The target is small ribosomal subunit protein bS16 from Alphaproteobacteria.

Target sequence: MALAIRLMRKGAKKRPFYRIVVAEKDAPRDGRFVDQIGFYNPMVPPDHPERYKIHSERATQWLNNGAKPTDRVHRLLEKEELITPRSIPQQTRNHIPKAERPRKGRGTGRSGSRA

Starting nanobody, numbered sequentially like the target: QVKLQESGGGLVQPGESLTLSCAVSVRDSNILEMGWYRQAPGKQREMVASIGYDGFADYLDSVKGRFTVSRDNTKNTVKLQMNSLKPEDTAIYYCNADVIRGFFIYDYWGQGTQVTVSS

In silico complex, binder last:
């Protein structure tokens, strides 16, 4: 029962936007997801208020239940202060062991099933 | 409540054209993607065309060059111009829209409009 928090692609081929979803790691790309926790729209500027939104309570609940965010989702959760930032060599923070960092996520579902 | 109203279906002869239209009744303009899907009897529903808020469109390979999707963000309307229609295009055509409400994206579907291309 490995849960991932990953981006589920929506939108045109070259103009994507995404749901941020919780799904089983091995679920098919077009498979069901367990929950939605937000959205991400990379087509708006980085400082745009509608670039992403994350429902903090839902995200925290799934993180506490062991859901593993993919690389991009992890960065968004860091910006929302919902997860510990990665260790950065020029900072004084302790380094996170490499063995547990699934940088790209292993989730298989990226296309939307209609809800 | 969001409602999708489709129009423009009908019976035509091969080579003729139809324009499908769909109006989305929503108070705000947080409609991200709009598009058209179709389903022939005994077949799975397939995407025909989609168009993002910025106007970028994507098409099923078999309709490229014949169909054009467009949207009017002022009226929250999506249209499908279908030219050079073939019997293989016969299907129920469904309007679809992805709408942001709060933190989530919701999918909405129309009831469908029949397009029949006779021999």
């Amino acid at each position: 029962m490995a849960l991932a928090i990953r981006l589920m692609r929506k939108g045109a081929k070259k103009r994507p936007f995404y749901r941020i979803v919780v799904a089983e790691k091995d679920a098919p790309r077009d498979g069901r997801f367990v929950d939605q926790i937000g959205f991400y729209n990379p087509m708006v500027p980085p400082d745009h208020p509608e670039r992403y939104k994350i429902h903090s309570e839902r995200a925290t609940q799934w993180l506490n239940n062991g859901a593993k965010p993919t690389d991009r989702v992890h960065r968004l959760l860091e910006k929302e202060e919902l997860i510990t930032p990665r260790s950065i060599p020029q900072q004084t923070r302790n380094h996170i062991p490499k063995a547990e960092r699934p940088r790209k996520g292993r989730g298989t579902g990226r296309s939307g099933s209609r809800a | 409540q969001v409602k999708l109203q489709e129009s423009g279906g009908g019976l035509v002869q091969p080579g003729e054209s139809l324009t499908l239209s769909c109006a989305v009744s929503v108070r705000d303009s947080n409609i991200l993607e709009m598009g058209w899907y179709r389903q022939a009897p005994g077949k799975q529903r397939e995407m025909v065309a989609s168009i993002g808020y910025d106007g970028f469109a994507d098409y099923l390979d078999s309709v490229k060059g014949r169909f054009t999707v467009s949207r009017d963000n002022t009226k929250n309307t999506v249209k499908l111009q279908m030219n050079s229609l073939k019997p293989e295009d016969t299907a129920i055509y469904y309007c679809n829209a992805d709408v942001i409400r709060g933190f989530f994206i919701y999918d909405y579907w129309g009831q469908g409009t029949q397009v029949t291309v006779s021999s």

Every structure and binding effect described here is inferred by computation, not observed.

## Variant 1: F56Y and F104I

Will F56Y and F104I let the binder engage the target more strongly? No, less strongly, the prediction says. In the starting design, the first incumbent, F56 in CDR2 rests against target A12, K14 and R15, while F104 in CDR3 covers target Q36, I37, H55 and R58. The variant has no reliable pose, so neither replacement can be singled out.

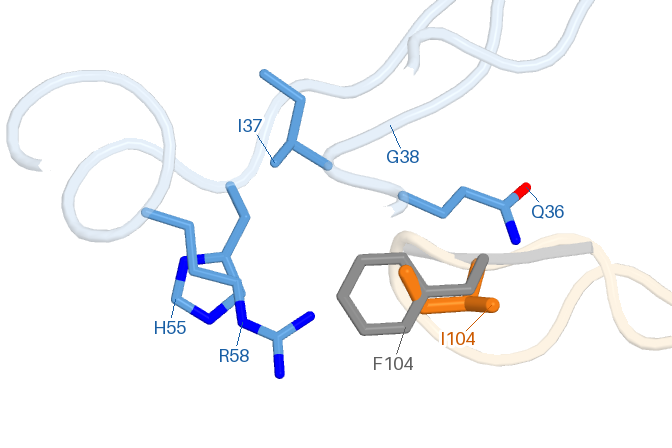
F104I near target Q36, I37, H55 and R58, with the old side chain gray, the new one orange and target residues blue. The close-ups each come from a single predicted structure, whose polar contacts are dashed; the text goes by what most predictions agree on, which may be fewer bonds.

## Variant 2: L32S and D54E

Is the L32S/D54E variant an upgrade or a downgrade? A large predicted downgrade. The incumbent's L32, in CDR1, lies against target F17, and D54, in CDR2, forms a salt bridge with target R15. No dependable pose emerges, but serine offers less nonpolar surface, and the longer glutamate may misplace its charge.

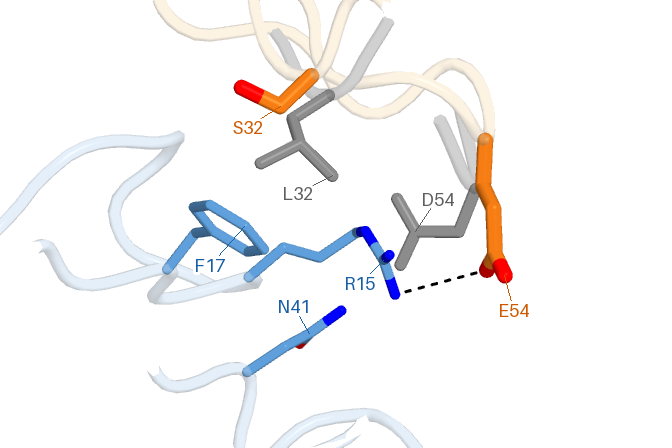
D54E and L32S with target R15, F17 and N41.

## Variant 3: D54S and D98E

Would the D54S/D98E variant bind less well than the incumbent? Yes, far less well, by prediction. Both replacements alter salt bridges: binder D54 pairs with target R15, and D98, in CDR3, with target K10. Serine removes one charge and glutamate shifts the other. Either could matter, and the pose is too uncertain to tell.

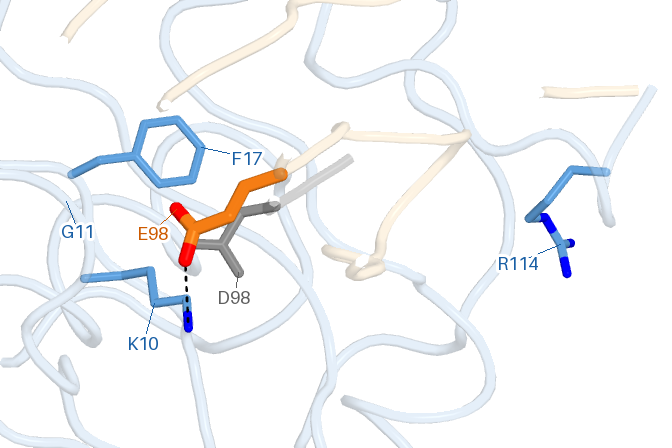
D98E beside target K10, G11 and F17.

## Variant 4: L32F and I105L

What do L32F and I105L do to binding strength? Predicted strength decreases. Binder L32 and CDR3's I105 both contact target F17, and I105 also meets target R19 and F39. Both positions stay hydrophobic, suggesting that shape matters too, though the variant cannot be placed with confidence.

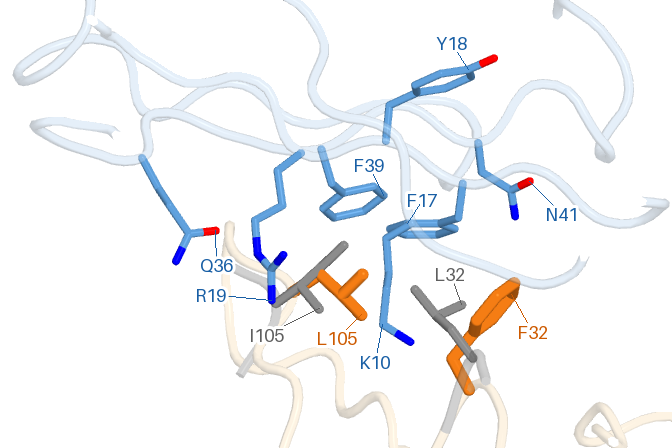
I105L and L32F among target F17, R19, Q36 and F39.

## Variant 5: G52A and D107E

Are G52A and D107E a help, a hindrance or neither? A predicted help, and this variant becomes the incumbent. In CDR2, G52 has no consistent target contact, whereas alanine's methyl reaches target R15. In CDR3, D107 only grazes target K10 and R19, but the longer glutamate forms a salt bridge with K10. These gains plausibly outweigh the loss of binder I105's backbone hydrogen bond to target Q36, although their separate shares are unknown.

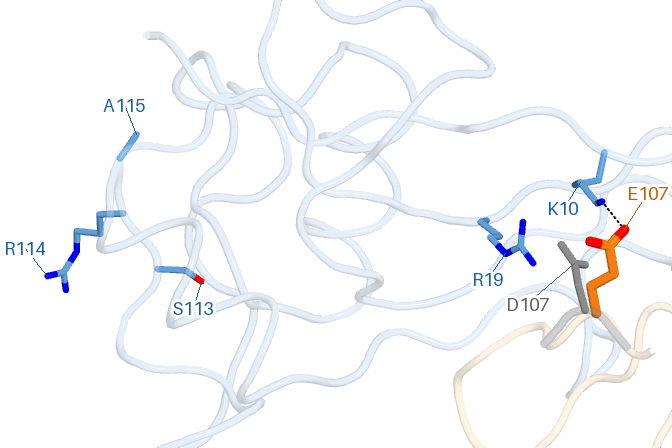
D107E near target K10 and R19.

## Variant 6: N30L and G102W

Is the N30L/G102W variant a stronger binder? No, it is predicted to be weaker. N30, in CDR1, brushes target E50, and leucine makes no lasting contact. At CDR3 position 102, tryptophan merely skims target F39 and K53, as glycine does. The extra bulk buys no packing, but the contacts do not really explain the decline.

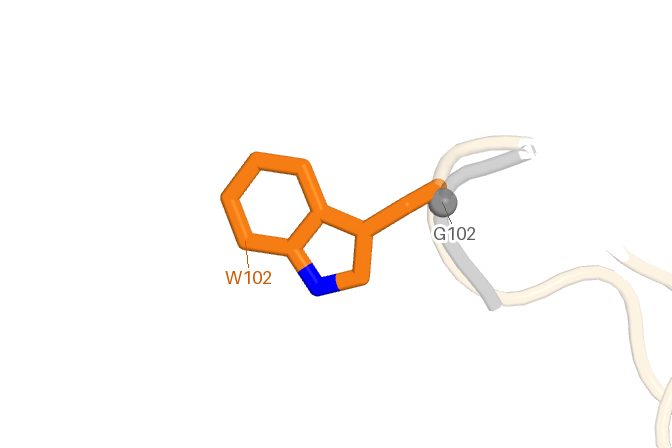
G102W, with no target residue close enough to be drawn.

## Variant 7: F103Y and F104I

Will F103Y and F104I tighten the binder's hold? No, the modelled hold is much weaker. F103, in CDR3, lies against target K53, I54 and H55, and tyrosine loses I54. F104 here spans target Q36, I37, G38, H55 and R58, of which isoleucine keeps only Q36. Binder D98 gains packing with target K10, and I105 regains its bond to target Q36, but these apparently cannot make up for the lost ring contacts.

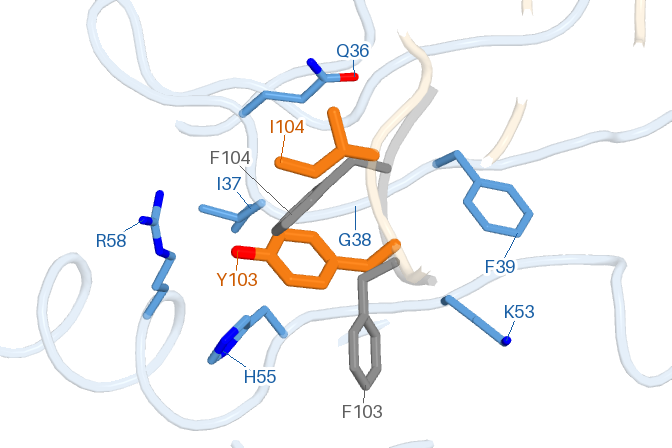
F103Y and F104I against target Q36, I37, K53, H55 and R58.

## Variant 8: S50A and F56Y

For binding, is the S50A/F56Y variant an upgrade or a downgrade? A predicted upgrade, making it the new incumbent. In CDR2, alanine gives up S50's faint contact with target A12. F56 now touches only target K14 and R15, and tyrosine adds A12. Elsewhere, binder N30 gains a hydrogen bond to target E50, and D98 packs against target K10. Neither replacement is tested alone, but the result suggests that F104I was the liability in variant 1.

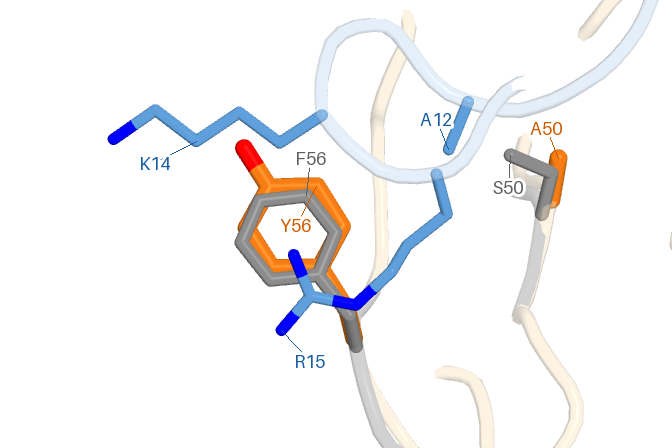
F56Y and S50A beside target A12, K14 and R15.

## Variant 9: N30R and L32S

Would the N30R/L32S variant bind less well than the incumbent? Yes, much less well in the prediction. Binder N30 hydrogen-bonds to target E50, and L32 leans on target F17. Arginine might suit an acidic partner, but there is no trustworthy pose to show such pairing. L32S also features in variant 2, which casts suspicion on shrinking the leucine.

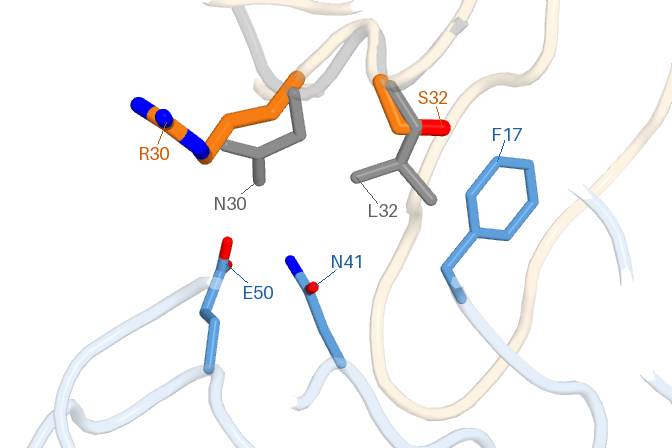
L32S and N30R laid onto the earlier design's pose, with target F17, N41 and E50.

## Variant 10: F103L and I105Q

How do F103L and I105Q affect binding strength? Computed strength falls sharply. The incumbent's F103 covers target K53, I54 and H55, while I105 sits against target F17 and F39. No convincing pose results. Losing a flat ring and putting a polar amide beside target aromatics are both plausible costs.

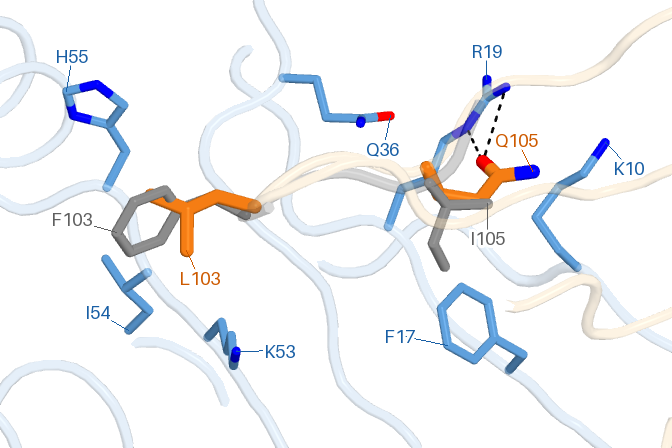
I105Q and F103L with target F17, R19, K53, I54 and H55.

## Variant 11: A52G and E107D

What is the verdict on A52G and E107D: help, hindrance or neither? A major predicted hindrance. Together they undo variant 5. Glycine loses alanine's contact with target R15, and aspartate scarcely reaches target K10, giving up the salt bridge. Binder N30's bond to target E50 and D98's packing against K10 also vanish. Since the charge is unchanged, reach seems to be what counts.

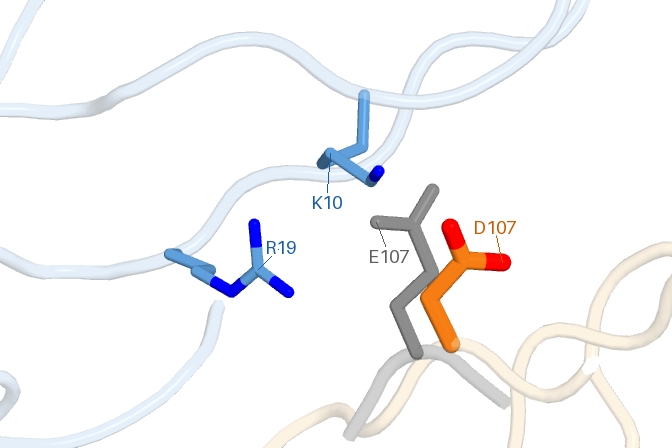
E107D near target K10 and R19.

## Variant 12: L32E and Y56F

Is the L32E/Y56F variant a stronger binder? No, it is expected to be far weaker. L32E puts a charge where leucine meets target F17, and Y56F takes the hydroxyl off the ring lying along target A12, K14 and R15. The pose is unreliable, but the earlier design tolerates F56, so the glutamate is the likelier problem.

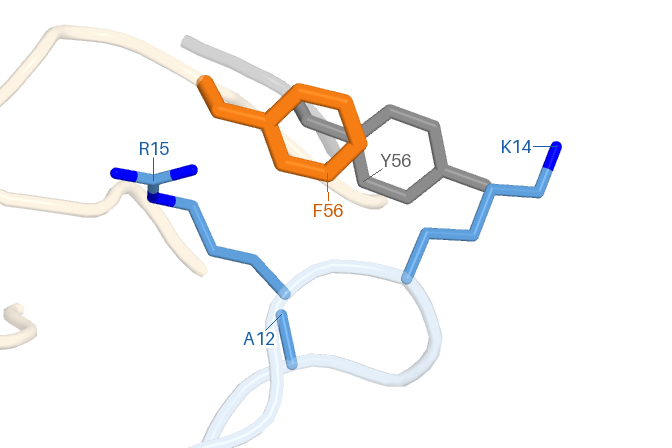
Y56F beside target A12, K14 and R15.

## Variant 13: N30Y and I105D

Will N30Y and I105D let the binder engage more strongly? No, predicted engagement weakens. Tyrosine trades N30's hydrogen bond to target E50 for packing. Aspartate at 105 forms salt bridges with target K10 and R19 and a hydrogen bond to target Q36, but loses isoleucine's contact with target F39 and backbone bond to R19. Binder I100 picks up target F17, while CDR1's E33 loses target G11, A12 and F17. The new charge pairs apparently do not repay these losses.

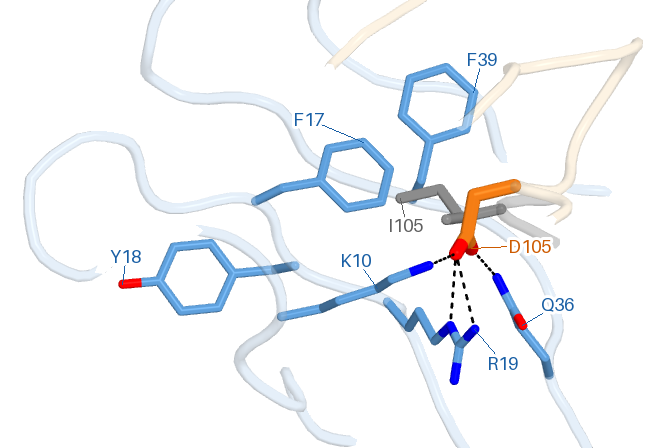
I105D among target K10, F17, R19, Q36 and F39.

## Variant 14: D98I and F104V

Is the D98I/F104V variant an upgrade or a downgrade? A steep downgrade in predicted binding. Isoleucine keeps D98's contact with target F17 but cannot form its salt bridge with target K10. Valine retains only target Q36 from F104's broad footprint. As with isoleucine at 104, a branched aliphatic side chain seems unable to stand in for the ring.

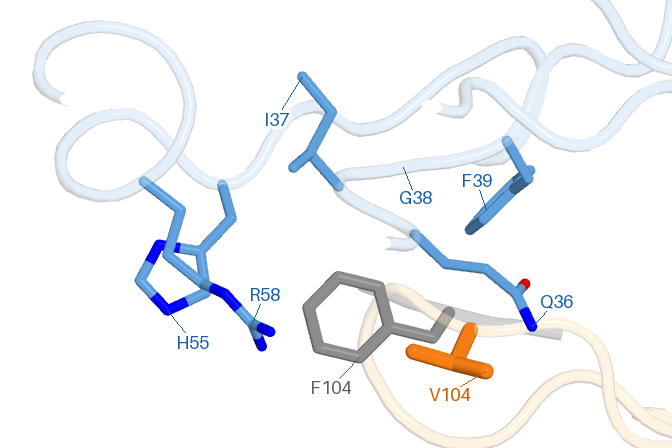
F104V near target Q36, I37, G38, H55 and R58.

## Variant 15: Y56F and E107K

Would the Y56F/E107K variant bind less well than the incumbent? Yes, far less well, as modelled. Phenylalanine loses tyrosine's contact with target A12. Lysine at 107 forfeits the salt bridge with target K10 and only brushes target R19. Binder D98 also loses its bridge to K10, and N30 its bond to target E50. Placing a positive charge beside this basic patch probably contributes.

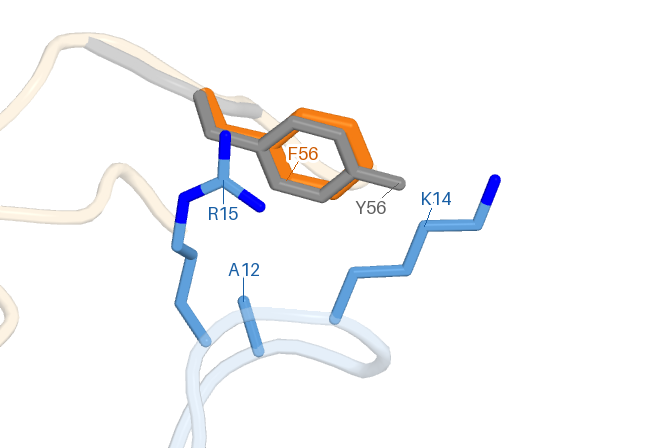
Y56F alongside target A12, K14 and R15.

## Variant 16: A52T and Y56E

What impact do A52T and Y56E have on binding strength? Predicted strength drops markedly. Threonine, like alanine, contacts target R15. Glutamate at 56 keeps R15 but loses target A12 and K14, and forms no salt bridge despite its basic neighbours. Binder N30's bond to target E50 also goes. The missing ring is a likely cause, though threonine's bulk may contribute.

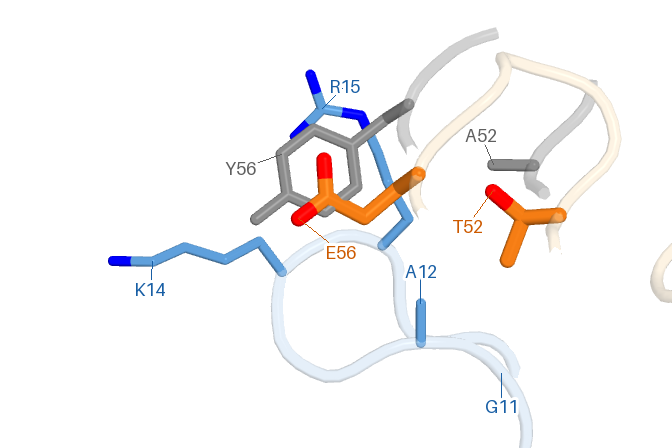
Y56E and A52T with target G11, A12, K14 and R15.

## What the target wants

The best design is variant 8, carrying S50A, G52A, F56Y and D107E. Its predicted binding is far better than the starting design's, with moderate confidence in the modelled interface.

Final sequence: QVKLQESGGGLVQPGESLTLSCAVSVRDSNILEMGWYRQAPGKQREMVAAIAYDGYADYLDSVKGRFTVSRDNTKNTVKLQMNSLKPEDTAIYYCNADVIRGFFIYEYWGQGTQVTVSS

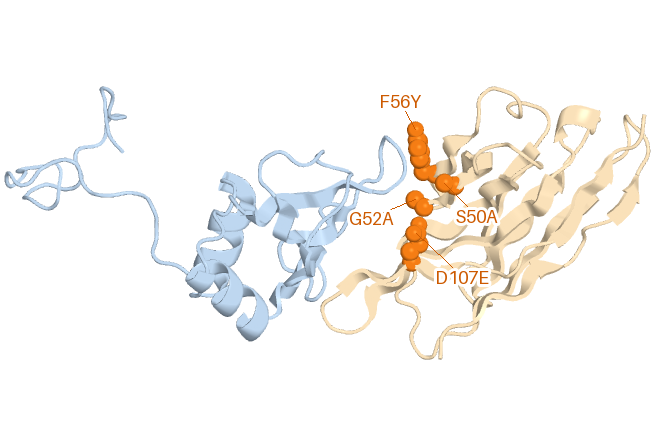
The whole final complex, with the target pale blue, the binder pale orange and side chains that differ from the start as orange spheres.

Because replacements come in pairs, single-position preferences are inferences. The predictions favor acids of the right length facing the target's basic residues: binder D54 for target R15, and D98 and E107 for target K10. Along the target's A12–R15 loop, they favor a small alanine at binder 52 and an aromatic at 56, with tyrosine in the best design alongside A50.

They also favor closely fitted hydrophobic side chains: binder L32 and I105 against target F17, F103 along target K53–H55, and F104 across target Q36–G38, H55 and R58. Binder N30 adds a hydrogen bond to target E50. Binder E33, D58 and I100 also contact the target but remain untested.

The predictions discourage polar or charged residues at binder 32 and 105, smaller aliphatic residues at 103 and 104, glutamate at 56, aspartate or lysine at 107, and removing the charge at 54 or 98. Even conservative replacements at these positions deserve caution, since fit appears to matter as much as chemical class.